The target surface covered by this binder ran across both lobes of calmodulin-A isoform X1, a calcium-sensing protein from the Mormyridae fishes. Each lobe offered a hollow lined with methionine, phenylalanine and aliphatic side chains, bordered by glutamates. The binder was a 65-residue miniprotein whose two helices lay against these hollows.

Target sequence: MESSLSLQADQLTEEQIAEFKEAFSLFDKDGDGTITTKELGTVMRSLGQNPTEAELQDMINEVDADGNGTIDFPEFLTMMARKMKDTDSEEEIREAFRVFDKDGNGYISAAELRHVMTNLGEKLTDEEVDEMIREADIDGDGQVNYEEFVQMMTAK

Starting binder sequence: SLELERKLKPILEKLRAIKIEYIRLIFVGMLSGGDADKYLREYKKYKAIYQFLKFVYEREVARNN

The two are predicted to dock like this:
């Protein structure tokens, strides 16, 4: 149950593993511990796609090393860990923070933070956005340098 | 402020749910041979936003105490 997962988990945070578990459970509506063509098809149709049963089976066959026609959580976790293990590198995280920094100057502006929050459907006042900037100003120099923030988050 | 703290907590919960949904989309994209890298970029974006706001939230909690 846990022995093979511990080798893969050395490359993932506990938070990532918990998120993968929750994502898997949303596929596995029957609670039988597997993802079938039925469940995969349901998700794809909710995304506006219309895969055939043959296409769904081909998709599962690509990852189903045991040939049992379904995907269990260890297989799901292995696949996701491999795909996402580089997402915790400093370079990848720094690149993702460019969402806050369209000018490429290394700092997070109030305008960019407001834009991000608006895209999330959140209405913050100018004072609240300014307060967020002040809280994130680790060095106290009046600006948020996300490079230092990224390094702090990846030091674990 | 207490108002910012109270606003941030449900925002963090929403972001976590968005991250989980993108995990599902990455998985589907990998299986379908199409969109996984697009969804992975979105996941990284929401992860960065989540981590930034979580840091702010924790400092706001400390300040309000």
């Amino acid at each position: 149950m846990e022995s093979s997962l511990s080798l893969q988990a050395d490359q993932l945070t506990e938070e990532q593993i918990a998120e993968f578990k929750e994502a898997f459970s949303l596929f596995d509506k029957d609670g039988d511990g597997t993802i079938t063509t039925k469940e995969l098809g349901t998700v794809m149709r909710s995304l506006g796609q219309n895969p055939t049963e043959a296409e769904l089976q081909d998709m599962i066959n690509e990852v189903d090393a045991d040939g049992n026609g379904t995907i269990d959580f260890p297989e799901f976790l292995t696949m996701m860990a491999r795909k996402m293990k580089d997402t915790d590198s400093e370079e990848e995280i720094r690149e993702a923070f460019r969402v806050f920094d369209k000018d490429g100057n290394g700092y997070i502006s109030a305008a960019e933070l407001r834009h991000v929050m608006t895209n999330l459907g959140e209405k913050l006042t100018d004072e609240e956005v300014d307060e967020m900037i002040r809280e994130a100003d680790i060095d106290g120099d009046g600006q948020v340098n996300y490079e230092e923030f990224v390094q702090m988050m990846t030091a674990k | 402020s207490l108002e910012l703290e109270r606003k941030l907590k449900p925002i963090l919960e929403k972001l976590r749910a968005i991250k989980i949904e993108y995990i599902r989309l990455i998985f589907v994209g990998m299986l379908s041979g199409g969109d996984a890298d697009k969804y992975l970029r979105e996941y990284k974006k929401y992860k960065a936003i989540y981590q930034f706001l979580k840091f702010v939230y924790e400092r706001e909690v400390a300040r309000n105490n």

All structures and shifts in binding described here came from computation, and none was measured. Each design was built on the current lead, initially the starting binder, and compared with it.

The first design combined I11L and L31F. Binder Ile11 had rested on target Met117 and Glu122, and Leu31 on target Leu40, Met59, Val63 and Met79. The variant's predicted grip was no tighter or looser than before, and it was set aside. Leu11 traded target Met117 for Leu120, while Phe31 kept the same partners, suggesting that both sites accepted some variation in hydrophobic shape.

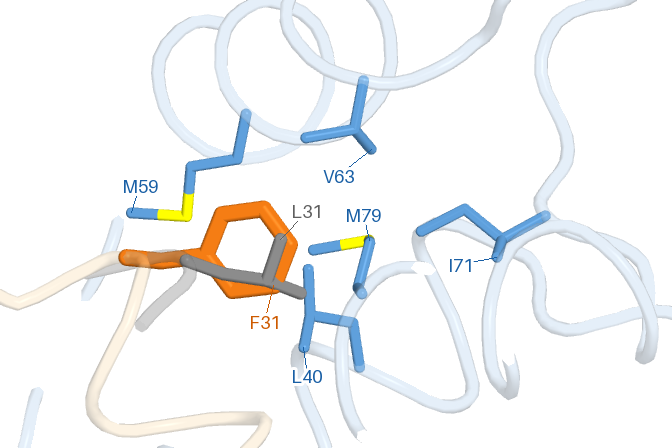
L31F beside target Leu40, Met59, Val63, Ile71 and Met79, with the old side chain gray, the new one orange and target residues blue. These views use one predicted model apiece and draw its polar contacts as dashes; a bond that most other predictions lack is treated as absent in the text.

L25I and L53M altered binder leucines that lay against target Leu47 and Met117, respectively. Computed engagement was comparable to that of the current lead, which stayed in place. Both replacements kept those partners, and Met53 also reached target Met132, apparently to little advantage.

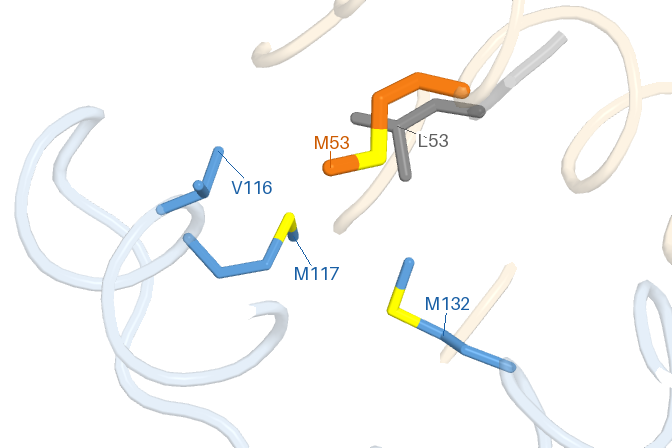
L53M with target Val116, Met117 and Met132.

E3K and K47D reversed two charges. Binder Glu3 had sat near the like-charged target Glu128, and Lys47 had formed a salt bridge with target Asp88. The variant was predicted to perform better and became the current lead. Lys3 only grazed Glu128, whereas Asp47 lost the bridge and lay near target Glu15 and Glu19. Relief of repulsion at position 3 may have helped, as may new packing of binder Leu8 on target Met132. The surroundings of Asp47 did not explain a gain, and neither change was tested alone.

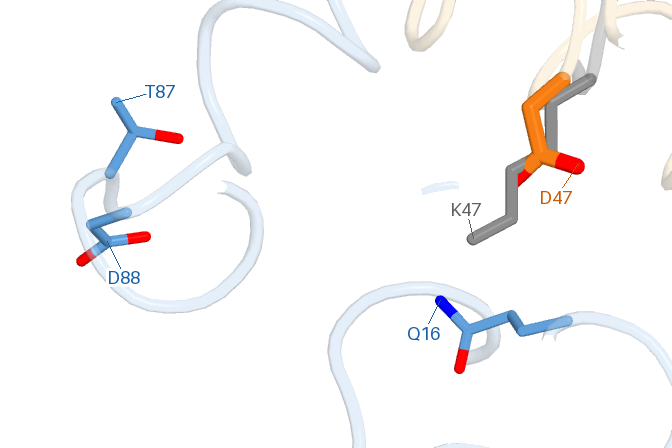
K47D with target Gln16, Thr87 and Asp88.

R24V replaced a binder arginine that had stretched across target Ala23, Leu26 and Phe27. With valine present, the modelled hold tightened, and this design became the current lead, retaining E3K and K47D. Val24 still touched target Ala23 and Phe27. Arginine had no salt bridge there to offset the cost of burying its charge, so a compact nonpolar side chain probably suited the patch better.

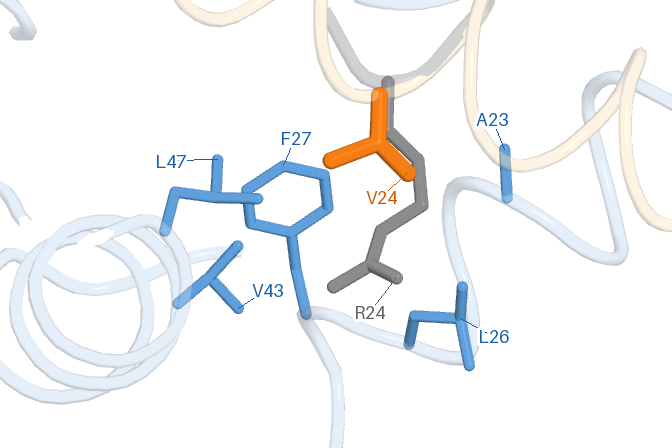
R24V with target Ala23, Leu26, Phe27, Val43 and Leu47.

L25G came with F55Y. Binder Leu25 had touched target Leu47, and Phe55 had nestled against target Ile138, Phe149 and Met152. The predicted grip was much as before, and neither change was kept. Gly25 made no lasting contact, and Tyr55 retained Phe149 and Met152. The contact with Leu47 from position 25 seemed to matter little.

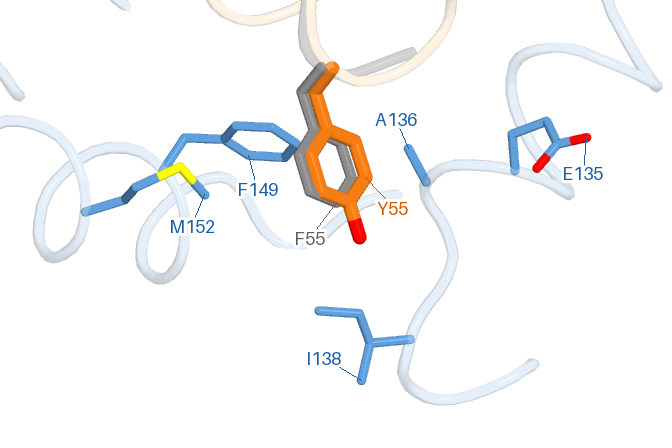
F55Y with target Glu135, Ala136, Ile138, Phe149 and Met152.

R41E and E60Q involved binder Arg41, which skimmed target Glu92, and Glu60, which lay near target Glu131 and Glu135. Computed engagement remained comparable, leaving the current lead in place. Glu41 had no stable partner, while Gln60 hydrogen-bonded to Glu135. Replacing a repulsion with a hydrogen bond brought no net benefit in this pairing, perhaps because water screened the site.

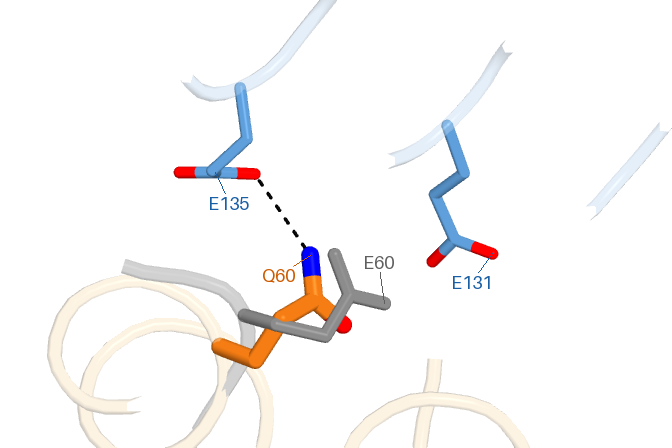
E60Q with target Glu131 and Glu135.

L4K changed a binder leucine that leaned on target Glu128, Glu131 and Met132. The variant was predicted to perform worse than the current lead and was dropped. Lys4 formed salt bridges with Glu131 and Glu135 but no longer packed against Glu128 or Met132. Exposed ion pairs probably could not repay the lost nonpolar cover over the methionine, despite the acidic neighborhood.

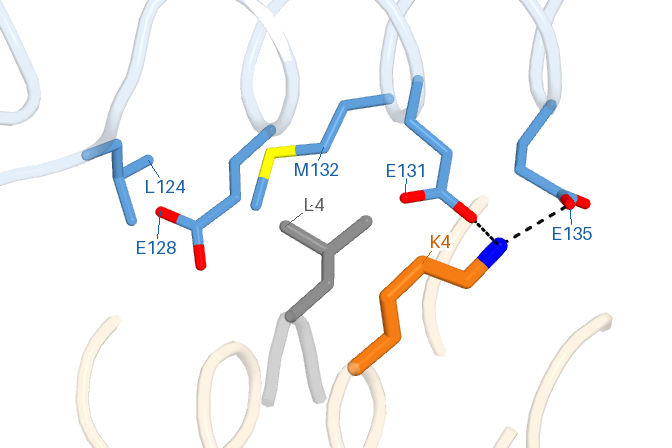
L4K with target Leu124, Glu128, Glu131, Met132 and Glu135.

E60D shortened the binder's acidic side chain near target Glu131 and Glu135. With aspartate present, the modelled hold stayed level, and the change was not adopted. Asp60 faced the same like charges, so the local electrostatics had presumably changed little.

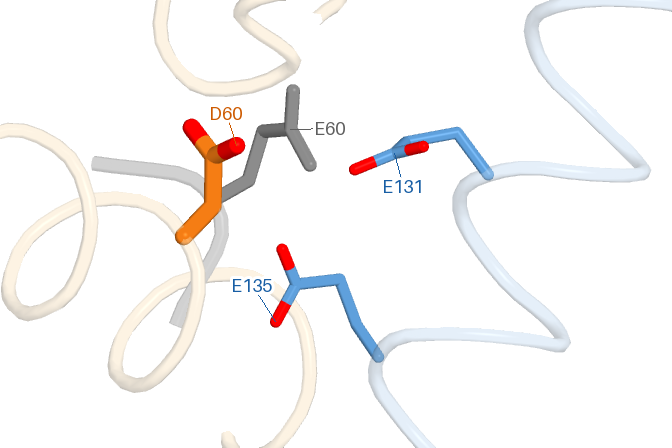
E60D with target Glu131 and Glu135.

R59Q removed a binder arginine that packed on target Glu135, formed a salt bridge with it and hydrogen-bonded to its backbone. The predicted grip was neither tighter nor looser, and the current lead kept its arginine. Gln59 preserved only the packing, suggesting that these polar links were worth little more than the contacts with water they displaced.

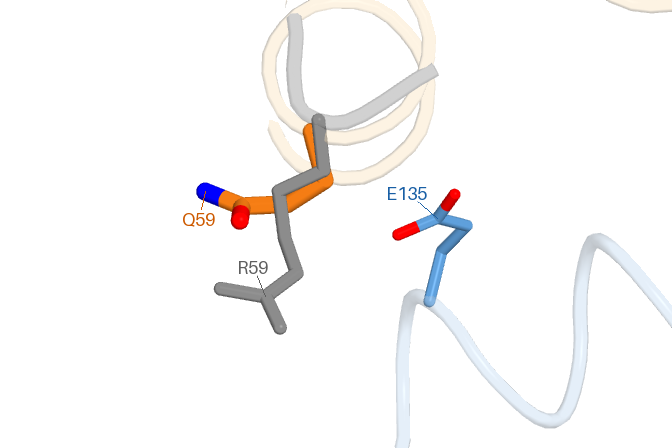
R59Q with target Glu135.

V28L and L31W enlarged neighboring binder residues. Val28 had met target Phe27, Met44 and Leu47, and Leu31 had met target Leu40, Met59, Val63 and Ile71. Computed engagement was reduced, and the pair was discarded. Leu28 lost Leu47, while Trp31 exchanged Leu40 and Ile71 for Glu62 and Met79. The binder's Phe27 also lost target Ile35 and Ile71. The added bulk may have kept the helix from seating fully, though phenylalanine had been tolerated at position 31 and neither change could be blamed individually.

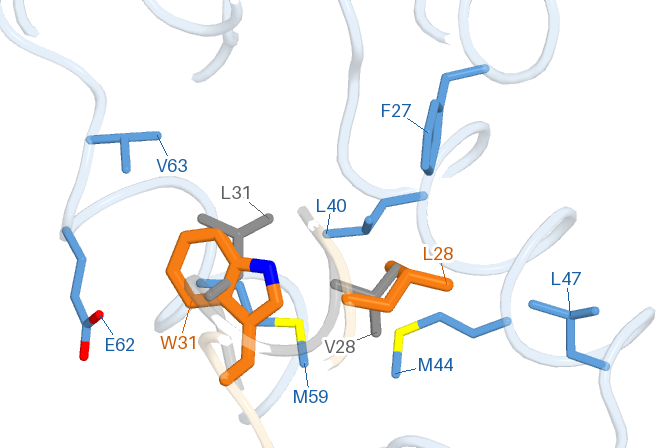
L31W and V28L with target Phe27, Leu40, Met44, Leu47, Met59, Glu62 and Val63.

P10E replaced a proline in the binder's first helix that just brushed target Glu122. The variant was predicted to perform on par with the current lead and was not retained. Glu10 was equally peripheral. Although proline often strains a helix, its removal offered no evident advantage here.

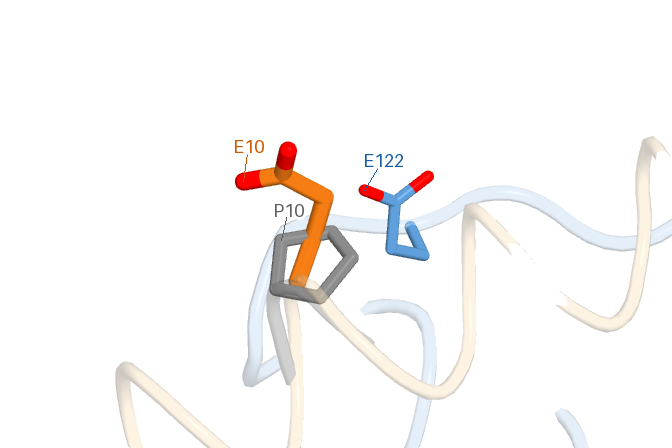
P10E with target Glu122.

L25M returned to the binder leucine beside target Leu47. With methionine present, the modelled hold was steady, and the current lead stood. Met25 touched the same residue. Together with the isoleucine and glycine variants, this marked position 25 as apparently permissive.

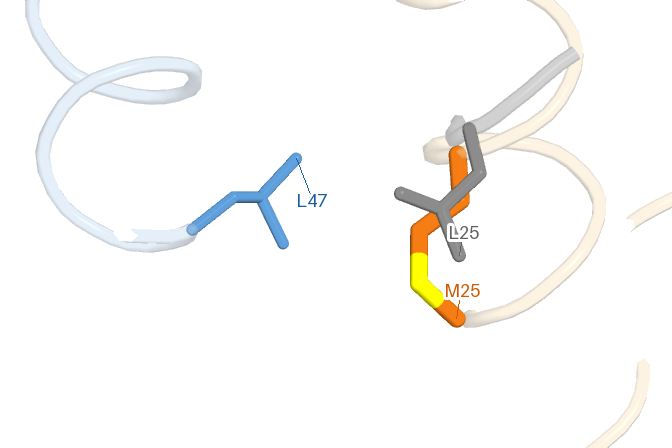
L25M with target Leu47.

K3L and K44H replaced binder Lys3, at the fringe of target Glu128, and Lys44, which lay along target Thr87 and Glu92. The predicted grip was about the same, so both lysines stayed. Leu3 remained marginal, and His44 only skirted target Thr87, Ile93 and Ala96. If position 3 had contributed to the earlier gain, losing the acid probably mattered more than acquiring a positive charge.

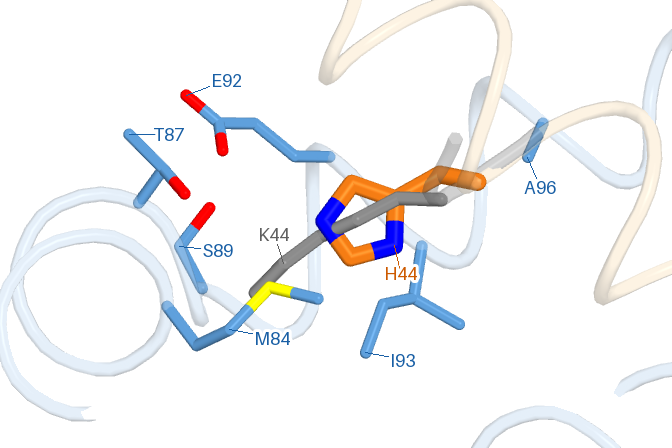
K44H with target Met84, Thr87, Ser89, Glu92, Ile93 and Ala96.

S1G trimmed the binder's N-terminal serine, which hydrogen-bonded to target Glu131 through both side chain and backbone. Computed engagement was comparable, and the change was left behind. Gly1 kept the backbone bond, so the hydroxyl appeared dispensable.

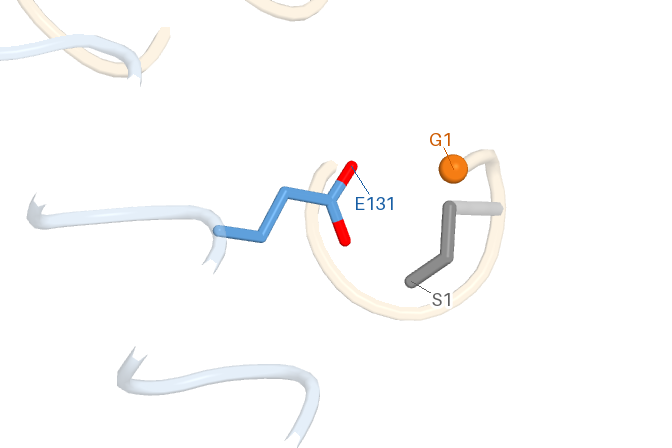
S1G with target Glu131.

R63T altered a binder arginine that formed a salt bridge with target Glu135 while lying close to target Arg134. The variant was predicted to match the current lead and did not replace it. Thr63 hardly reached Glu135. An attraction and a repulsion had vanished together and may have cancelled.

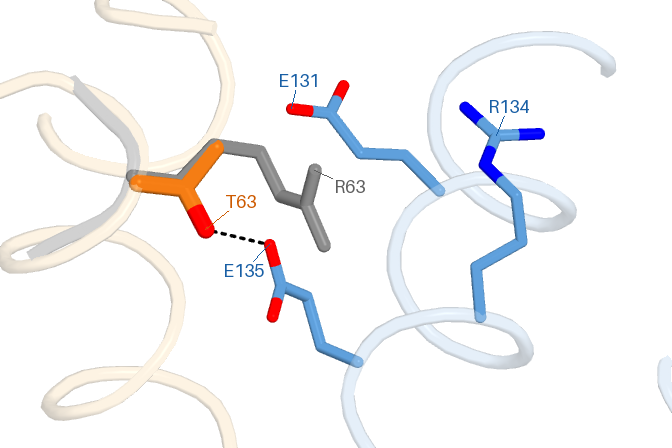
R63T with target Glu131, Arg134 and Glu135.

L15V was paired with F55Y. Binder Leu15 had rested on target Leu120, and Phe55 on target Ile138, Phe149 and Met152. With both changes present, the modelled hold stayed level, and neither was carried forward. Val15 still reached Leu120, and Tyr55 touched target Ala136, Ile138 and Phe149. As in the earlier tyrosine design, the ring remained against Phe149, and the site seemed to accommodate a hydroxyl.

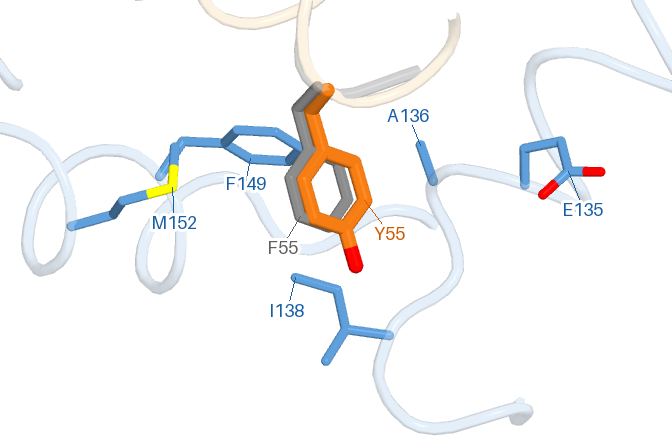
F55Y with target Glu135, Ala136, Ile138, Phe149 and Met152.

F27D changed the binder phenylalanine lodged in the target's N-terminal lobe among Phe27, Ile35, Ile71, Phe76, Met79 and Met80. The predicted grip was far looser, and the design was rejected. Asp27 touched only the target's Phe27 and Phe76. The likely cost was twofold: the pocket lost its aromatic filling and received a carboxylate with no compensating charge.

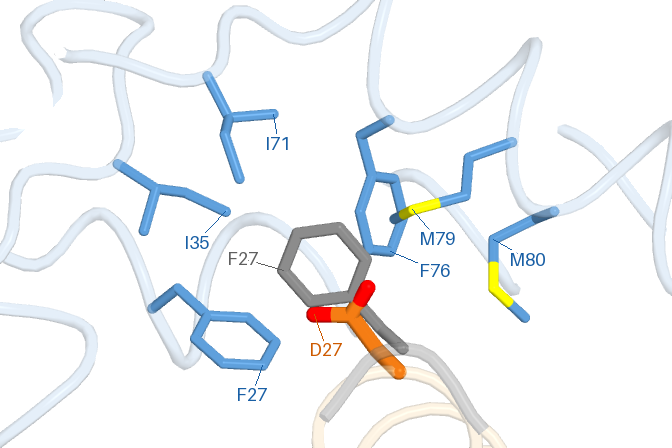
F27D with target Phe27, Ile35, Ile71, Phe76, Met79 and Met80.

K14E came with F52H. Binder Lys14 had hydrogen-bonded to the backbone of target Leu120, and Phe52 had occupied the target's C-terminal lobe among Phe97, Phe100, Ile108, Ala136 and Phe149. Computed engagement was reduced, and the current lead was retained. Glu14 lost the hydrogen bond and sat near the like-charged target Glu122, while His52 packed only on target Val144. A smaller, polar ring plausibly suited this oily pocket poorly, but the new repulsion could also have contributed.

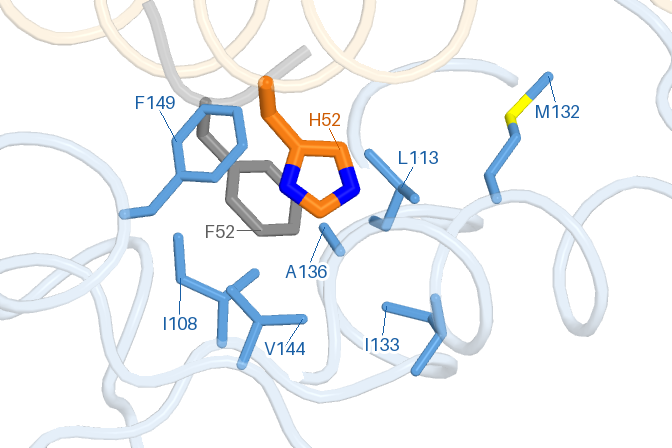
F52H with target Ile108, Leu113, Met132, Ile133, Ala136, Val144 and Phe149.

The best design overall carried E3K, R24V and K47D. It was predicted to bind far better than the starting binder, with a confidently modelled interface.

Final binder sequence: SLKLERKLKPILEKLRAIKIEYIVLIFVGMLSGGDADKYLREYKKYDAIYQFLKFVYEREVARNN

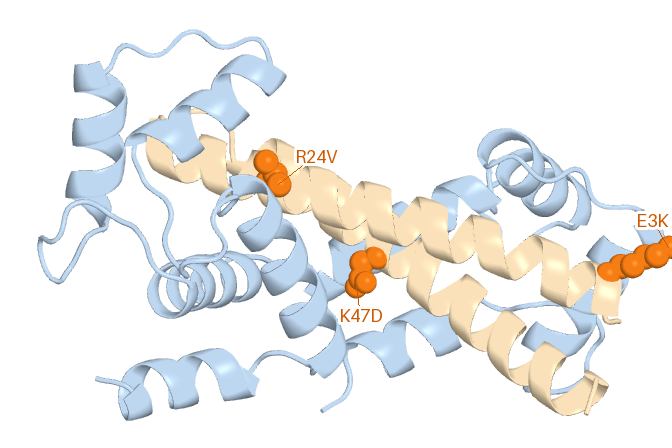
The whole final complex, with the target pale blue, the binder pale orange and side chains that differ from the start as orange spheres.

For this target, the predictions favored a hydrophobic anchor in each lobe. Binder Phe27 had the clearest support, while the case for Phe52 rested on its contacts and a paired change. Around these anchors, they favored a compact nonpolar residue at binder position 24, leucine at position 4 over target Met132, moderate hydrophobic bulk at 28 and 31, and an aromatic ring at 55. Lys3 and Asp47 were favored as a pair, although a positive charge at position 3 appeared unnecessary. Binder positions 1, 10, 25, 59, 60 and 63 tolerated the alternatives tried. The changes to avoid, on these predictions, were putting charged or polar groups into the hydrophobic pockets, enlarging positions 28 and 31 together, and trading nonpolar packing for salt bridges on the acidic rim.